Target, a DUF1905 domain-containing protein: MIGIGLAVEFRTGCEGLGSVVVEWAFDGEVIEWRGPAPYFFVAMPEADSAELKEEARSLIYWGQIPVLVIIGGTEFRTALFPRGGRYLVPLKDAVRHAESIGEGDTVAVVLRPAPKGS

Starting design, a 68-residue minibinder: NRAEREEIEFLVQMFIYFFGEGNSKAAAAVLREALRRADARQKRRIYERIRGIDDPNIEPYLAIFEEQ

The predicted pose of the binder on its target:
Amino acid sequence: MIGIGLAVEFRTGCEGLGSVVVEWAFDGEVIEWRGPAPYFFVAMPEADSAELKEEARSLIYWGQIPVLVIIGGTEFRTALFPRGGRYLVPLKDAVRHAESIGEGDTVAVVLRPAPKGS
Amino acid sequence: NRAEREEIEFLVQMFIYFFGEGNSKAAAAVLREALRRADARQKRRIYERIRGIDDPNIEPYLAIFEEQ
């Protein structure tokens, strides 16, 4: 199925600290990649991925971007890694179980860069 | 061919991800798969990339290159 991701820009207002938090939000289809074992991902839209790469350039480590992700009621840390001009969001078993997510489902993803150790 | 190179690169990216997560079983699995697909030049390139990780926990994975 051809998915066209929604490019959504979030701007949260200053919360008395004079800072702006930039988050990306999109809908994406859960895909399975079969290597030595099945792995599950949601791909960021191509435009969002390019924008994130520019915004988080200083955080890129070995091609990967550390992020904080919210899907449904679950918040988790992971790293995004590139494939075909898009960043992939890995979906660990615990996250998929908590949100009852399976291959082919469409999920709403919100994420922002989150330096490791923070 | 290009498709095969892209799959090897994806496997190396997955190795880096699992290594960073401390998931040694998955890290070893994807690395072995990348090496199974790789020719000698590609294996050397992969070796140099992961050897460049400044983390002593990388050492057991470098040993996998000797299993050929």

The site combines a largely hydrophobic patch on the target's strands (W33, Y39, F41, F81, P82, L88 and P90) with polar T78 and R83. Target loops add P36, K92 and the stretch Y61, W62, G63 and Q64.

The binder's first helix lays F10, L11, M14, Y17 and F18 on the strand patch. From the same helix, E7 forms a salt bridge with target R83, and Q13 hydrogen-bonds to the target's W62 backbone and Q64. The second helix rests on target P36, while binder I16 and loop residue I53 meet target W62. All structures and outcomes here come from computational prediction, not measurement.

## Round 1

Is E7D+L11F+Y17M+F18V an improvement over the starting design?

No, it is predicted to be a step backward. All four edits lie in the first helix. M17 keeps target F81 and P90 but loses the tyrosine's hydrogen bond to T78 and its packing on A79, while V18 hardly reaches target Y39. The shorter D7 retains the salt bridge to target R83 but drops the hydrogen bond to W33, a ring that binder F11 still contacts. Lost reach is a plausible cause, though no single edit can be blamed.

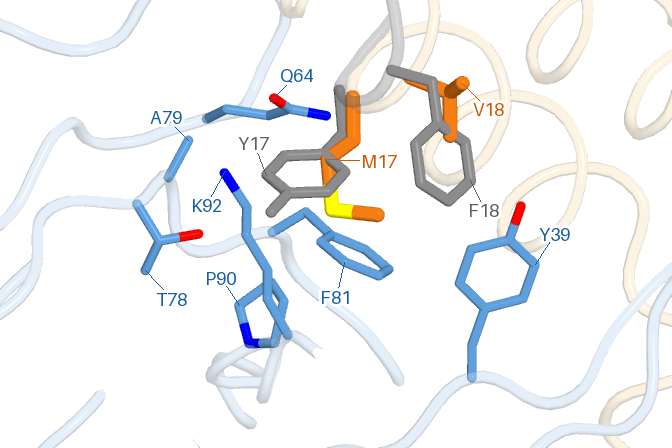
Y17M+F18V near target Y39, T78 and F81, with old side chains gray, new ones orange and target residues blue. Each close-up shows one of several predicted models, with close polar atoms joined by dashes; the text follows the consensus of the predictions, so the two can differ.

## Round 2

Could M14K+Y17H boost the binder's affinity for the target?

No, the prediction is reduced binding. K14 keeps target W33 and F81 but leaves Y39. H17 hydrogen-bonds to target Y39 instead of T78, and binder F10 loses target F41. Placing a charge among aromatic rings may cost more in lost hydration than the new bond repays.

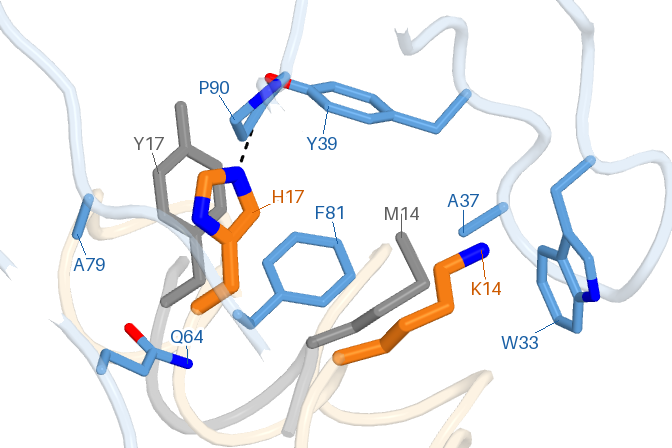
M14K+Y17H beside target W33, Y39, F81 and P90.

## Round 3

Is L11E+Q13D+M14F+R49K likely to gain or lose affinity?

It is expected to lose affinity. D13 gains a salt bridge to target R83 but gives up glutamine's hydrogen bonds to W62 and Q64. Binder I16 also leaves target W62, and K49, in the third helix, has no lasting contact. E11 and F14 keep their predecessors' partners, so the loosened hold on the target loop seems the likeliest explanation.

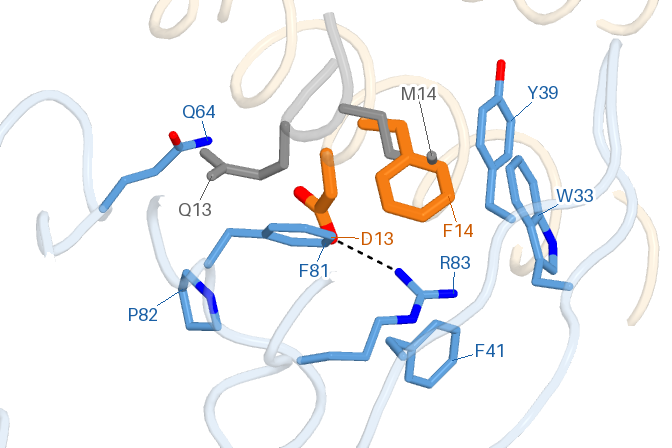
Q13D+M14F with target W33, Q64, F81 and R83.

## Round 4

What consequence does M14F+F15W+I16L+Y17F have for binding?

Predicted binding becomes stronger, and this design becomes the running best. F14 adds target F41 to the W33, Y39 and F81 that methionine touches. W15 reaches target W62, where F15 has no stable contact, and L16 spans target Y61 and W62. Binder V12 and R49 also settle against that tryptophan. F17 gives up target T78 and A79 but keeps F81 and P90. Broader hydrophobic packing appears to outweigh a lost hydrogen bond, with the credit belonging to the four edits together.

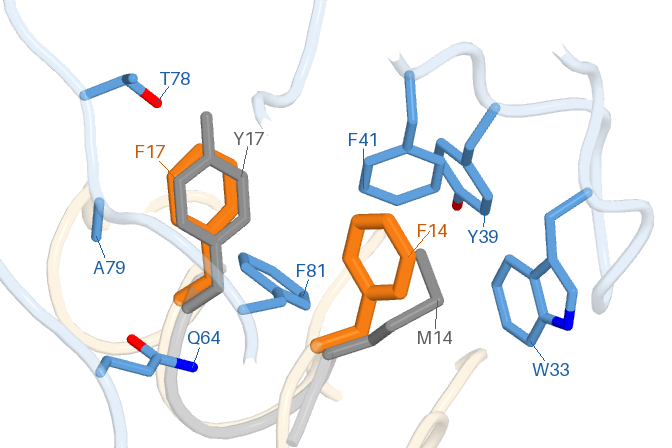
M14F+Y17F among target W33, Y39, F41, T78 and F81.

## Round 5

What verdict would you give E21K+A29E?

Neutral: modelled binding is about flat, and the running best stands. Reversing the charge at binder position 21 removes a salt bridge to target K92. In the second helix, E29 only grazes target P36, which alanine packs against. Both contacts seem to be dispensable, perhaps because they lie at the margins of the site.

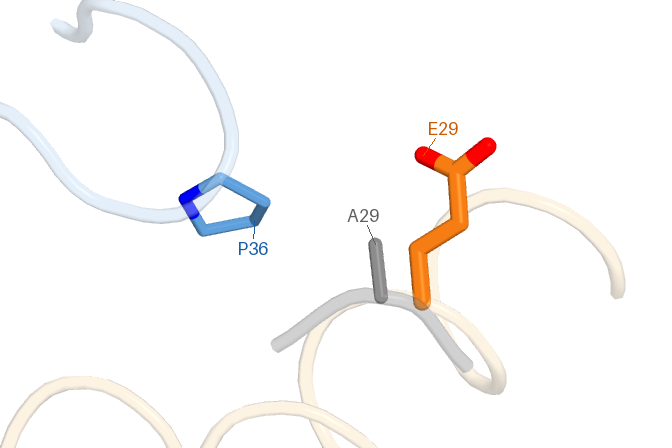
A29E next to target P36.

## Round 6

Does F18V+E21F+R49M+I53F render the binder less effective?

Yes, it is predicted to be far less effective. In the running best, F18 lies against target Y39, E21 pairs with target K92, and R49 and I53 touch target W62. The variant cannot be placed on the target with confidence, so there are no new contacts to explain the drop. Round 5 suggests that the missing salt bridge alone is not enough.

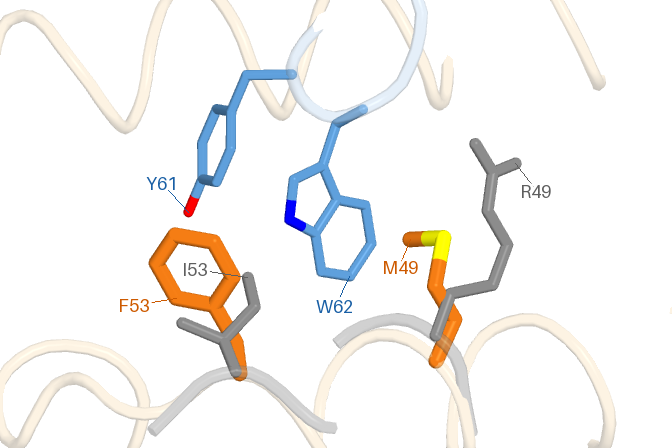
R49M+I53F by target Y61 and W62.

## Round 7

Is Q13Y+I53L an improvement over the running best?

No, it is computed to be roughly on par and is not kept. Y13 retains the backbone hydrogen bond to target Q64 and loses glutamine's other two, but its ring lies against target W62, G63, F81 and P82. L53 meets target W62 as isoleucine does. Added packing may compensate for the lost polar bonds.

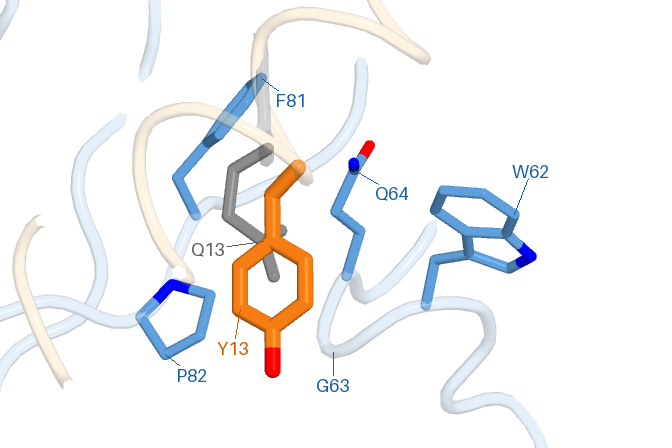
Q13Y with target W62, G63, Q64, F81 and P82.

## Round 8

Could F10A+R49Y strengthen the binder's hold on the target?

No, predicted binding falls sharply, and no reliable bound arrangement emerges. Binder F10 normally nests among target W33, F41, F81, R83 and L88, a space that alanine's methyl group cannot fill. That is the natural suspect, although replacing binder R49 beside target W62 may contribute.

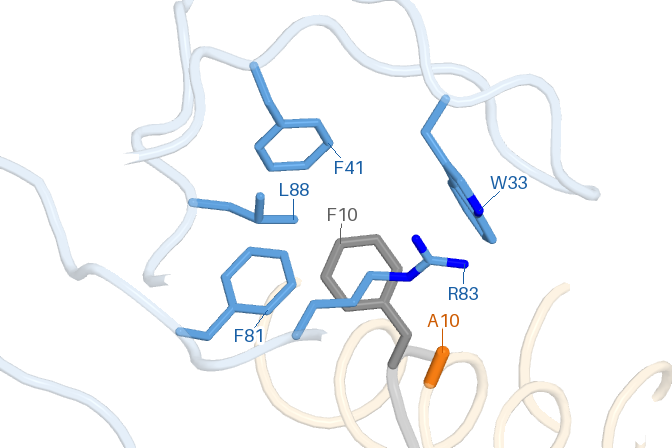
F10A amid target W33, F41, F81, R83 and L88.

## Round 9

Would you expect Q13S+F17Y to gain or lose affinity?

A loss is predicted. S13 preserves the hydrogen bond to the target's W62 backbone and its own backbone bond to Q64, but loses the second bond to Q64 and the packing on P82. Y17 keeps target F81, loses P90 and does not recover the starting design's bond to T78. Serine may be too small, and the tyrosine hydroxyl may bring a cost without a partner.

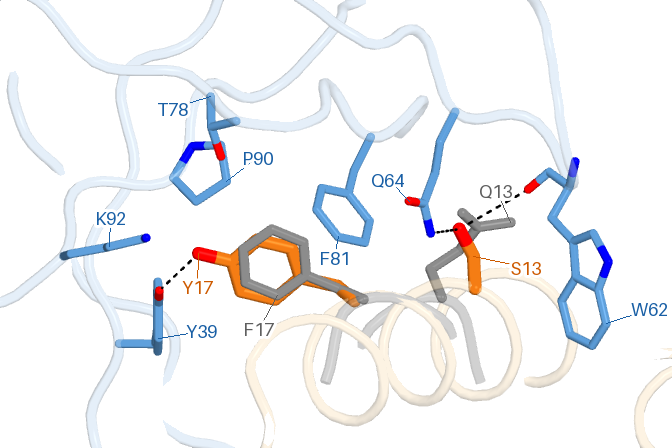
Q13S+F17Y near target W62, Q64, T78, F81 and P90.

## Round 10

What does V12F+F14Y do to binding?

Modelled binding becomes weaker. Y14 keeps all four aromatic partners and even adds a hydrogen bond to the backbone of target A37. However, F12 scarcely meets target W62, binder W15 loses that residue, and binder L16 trades target Y61 for Q64. The bulkier side chains may shift the helix against the loop, at a price that one new bond cannot cover.

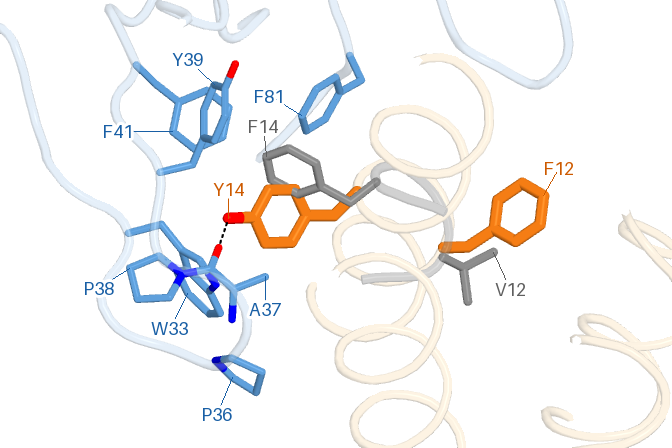
V12F+F14Y with target W33, A37, Y39, F41 and F81.

## Round 11

How would you judge Q13N+A29F?

Unfavourable: predicted binding goes down. N13, one methylene shorter than glutamine, keeps only the backbone hydrogen bond to target Q64. F29 spreads over target W33, G35 and P36, while binder L11 loses its contact with that tryptophan. The extra packing from the second helix apparently cannot replace what the first helix gives up.

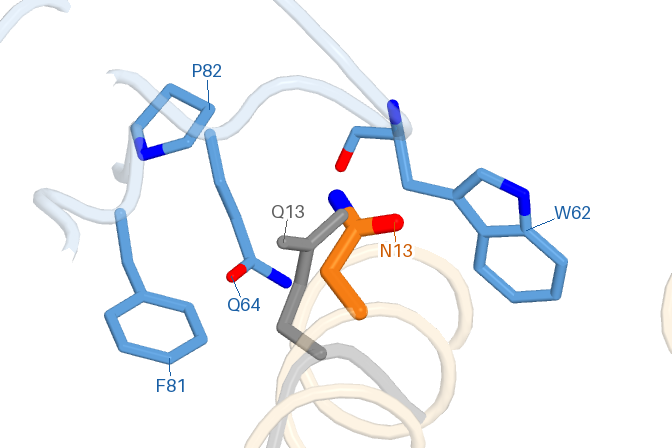
Q13N beside target W62, Q64, F81 and P82.

## Round 12

Does F14I+I50V make the binder less effective?

Yes, it is expected to bind less well. I14 touches target W33 and F81 but misses Y39 and F41, and binder A29 loses target P36. Position 50, in the binder's third helix, only brushes target W62 before and after. This suggests that position 14 needs the reach and flat face of a ring as well as hydrophobicity.

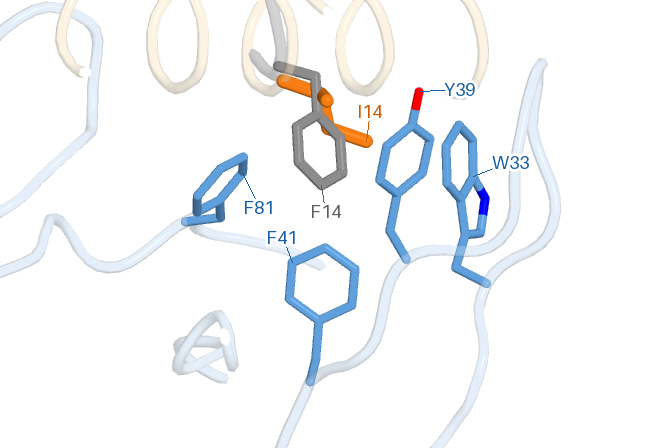
F14I among target W33, Y39, F41 and F81.

## Round 13

Does A26Y+R49I improve on the running best?

No, the prediction is a step backward. Y26 gives the second helix a new contact with target A37, and I49 still touches target W62. Yet binder V12, W15 and I53 all lose that tryptophan. Breaking up the group around it probably costs more than the added contact provides.

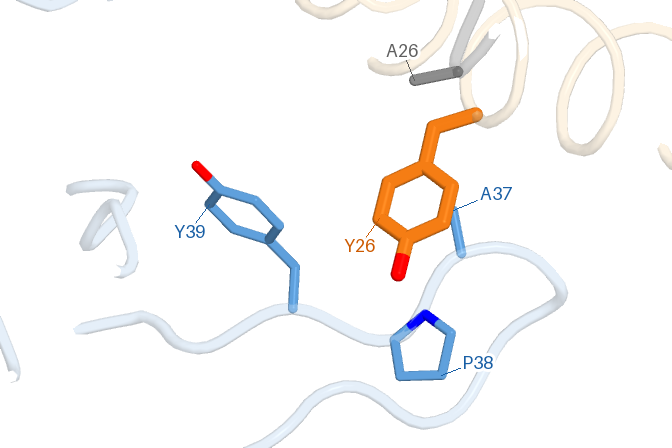
A26Y near target A37, P38 and Y39.

## Round 14

Could R49K+I53V boost affinity for the target?

Yes, it is predicted to boost binding, and both edits join the running best. Each trims a side chain while preserving its character, positive at 49 and branched and hydrophobic at 53. Both positions rest on target W62 before and after, so the contacts do not explain the gain. Smaller residues may simply fit more comfortably around the ring. R49K also appears in the losing round 3, where it has different companions and no lasting contact.

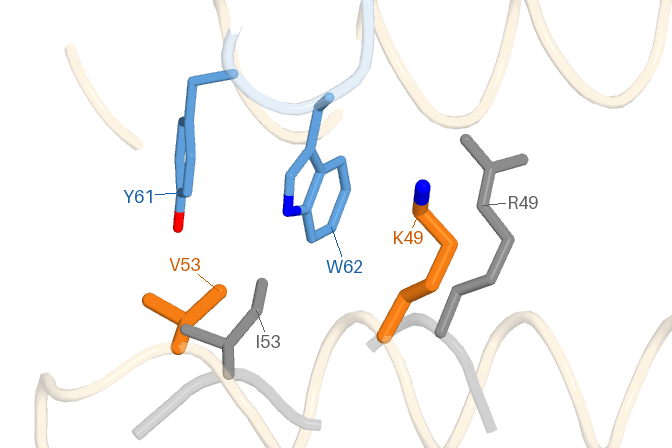
R49K+I53V beside target Y61 and W62.

## Round 15

Is E7I+L16E+K49T+V53R likely to raise or lower affinity?

It is predicted to lower affinity greatly. I7 cannot form the salt bridge to target R83 and finds no other steady partner. E16 loses target Y61, and although E16, T49 and R53 all touch target W62, two hydrophobic neighbours of that ring are now charged. The lost ion pair and the more polar surroundings could both matter.

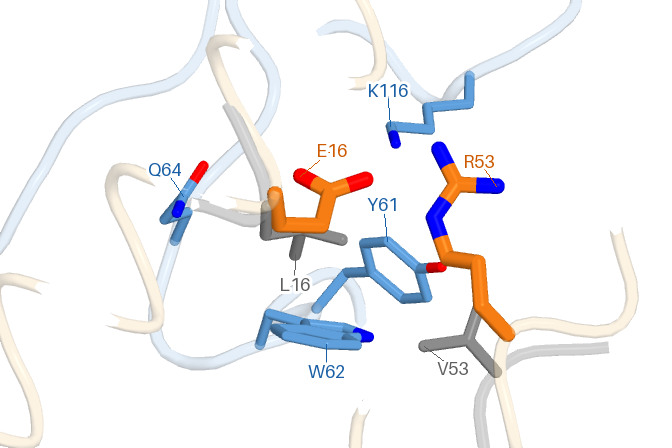
L16E+V53R with target Y61, W62, Q64 and K116.

## Round 16

What effect does F14K+F17Y+K49R+I50L have on binding?

Computed binding becomes much weaker. Of the four target aromatics around binder position 14, lysine retains only F81, and binder Y17 lacks phenylalanine's contact with target Y39. At target W62, binder R49 stays in touch, L50 remains marginal and V53 drops away. As in round 2, lysine seems poorly suited to the aromatic patch, though neither round tests it alone.

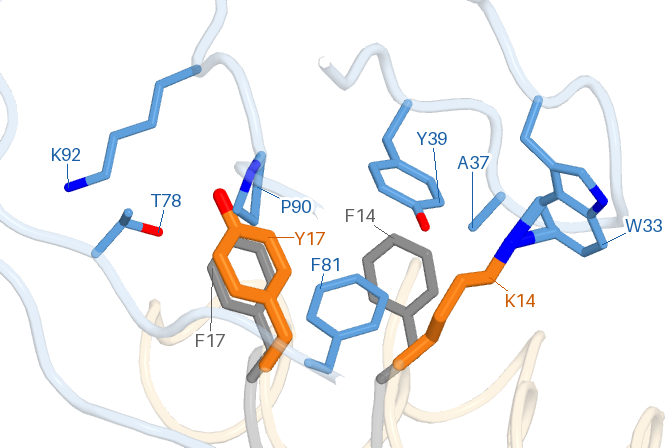
F14K+F17Y near target W33, Y39, F81 and P90.

## Round 17

What is your verdict on L11Q+F18K?

Favourable: predicted binding goes up, and both edits are kept. Q11 still lies against target W33 and K18 against target Y39, while their predecessors' respective contacts with target P36 and A37 disappear. The contacts alone do not account for the gain. These positions may be partly exposed, letting a long side chain lay its carbons on a ring while its polar tip stays in water.

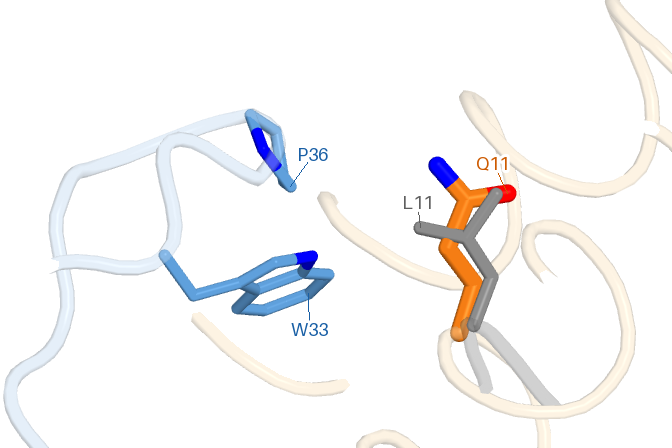
L11Q beside target W33 and P36.

## The resulting design

The round 17 design is the overall best. It carries L11Q+M14F+F15W+I16L+Y17F+F18K+R49K+I53V, has a confidently modelled interface, and is predicted to bind far better than the start.

Its sequence: NRAEREEIEFQVQFWLFKFGEGNSKAAAAVLREALRRADARQKRRIYEKIRGVDDPNIEPYLAIFEEQ

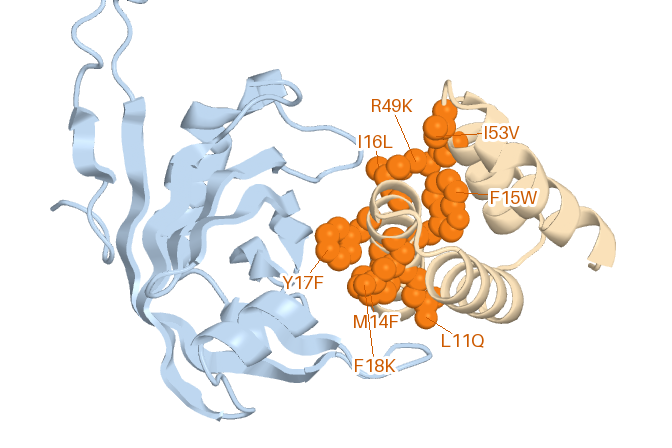
The whole final complex, with the target pale blue, the binder pale orange and side chains that differ from the start as orange spheres.

## What this target wants

The predictions favour a helix that presents phenylalanines at binder positions 10, 14 and 17 to the target's W33, Y39, F41, F81 and P90. Alongside them, binder E7 pairs with target R83, and Q13 hydrogen-bonds to the target's W62 and Q64, with tyrosine an apparently tolerable substitute. They also favour surrounding target W62 with hydrophobic binder V12, W15, L16 and V53, together with K49. Binder positions 11 and 18 accept glutamine and lysine, and the salt bridge from position 21 appears optional.

Because the edits come in groups, the warnings are inferences. The predictions disfavour alanine at binder position 10, lysine, isoleucine or tyrosine at 14, short polar residues at 13, and valine at 18. They also argue against removing the acid at 7 while charging 16 and 53, and against adding outlying contacts at the expense of the packing around target W62.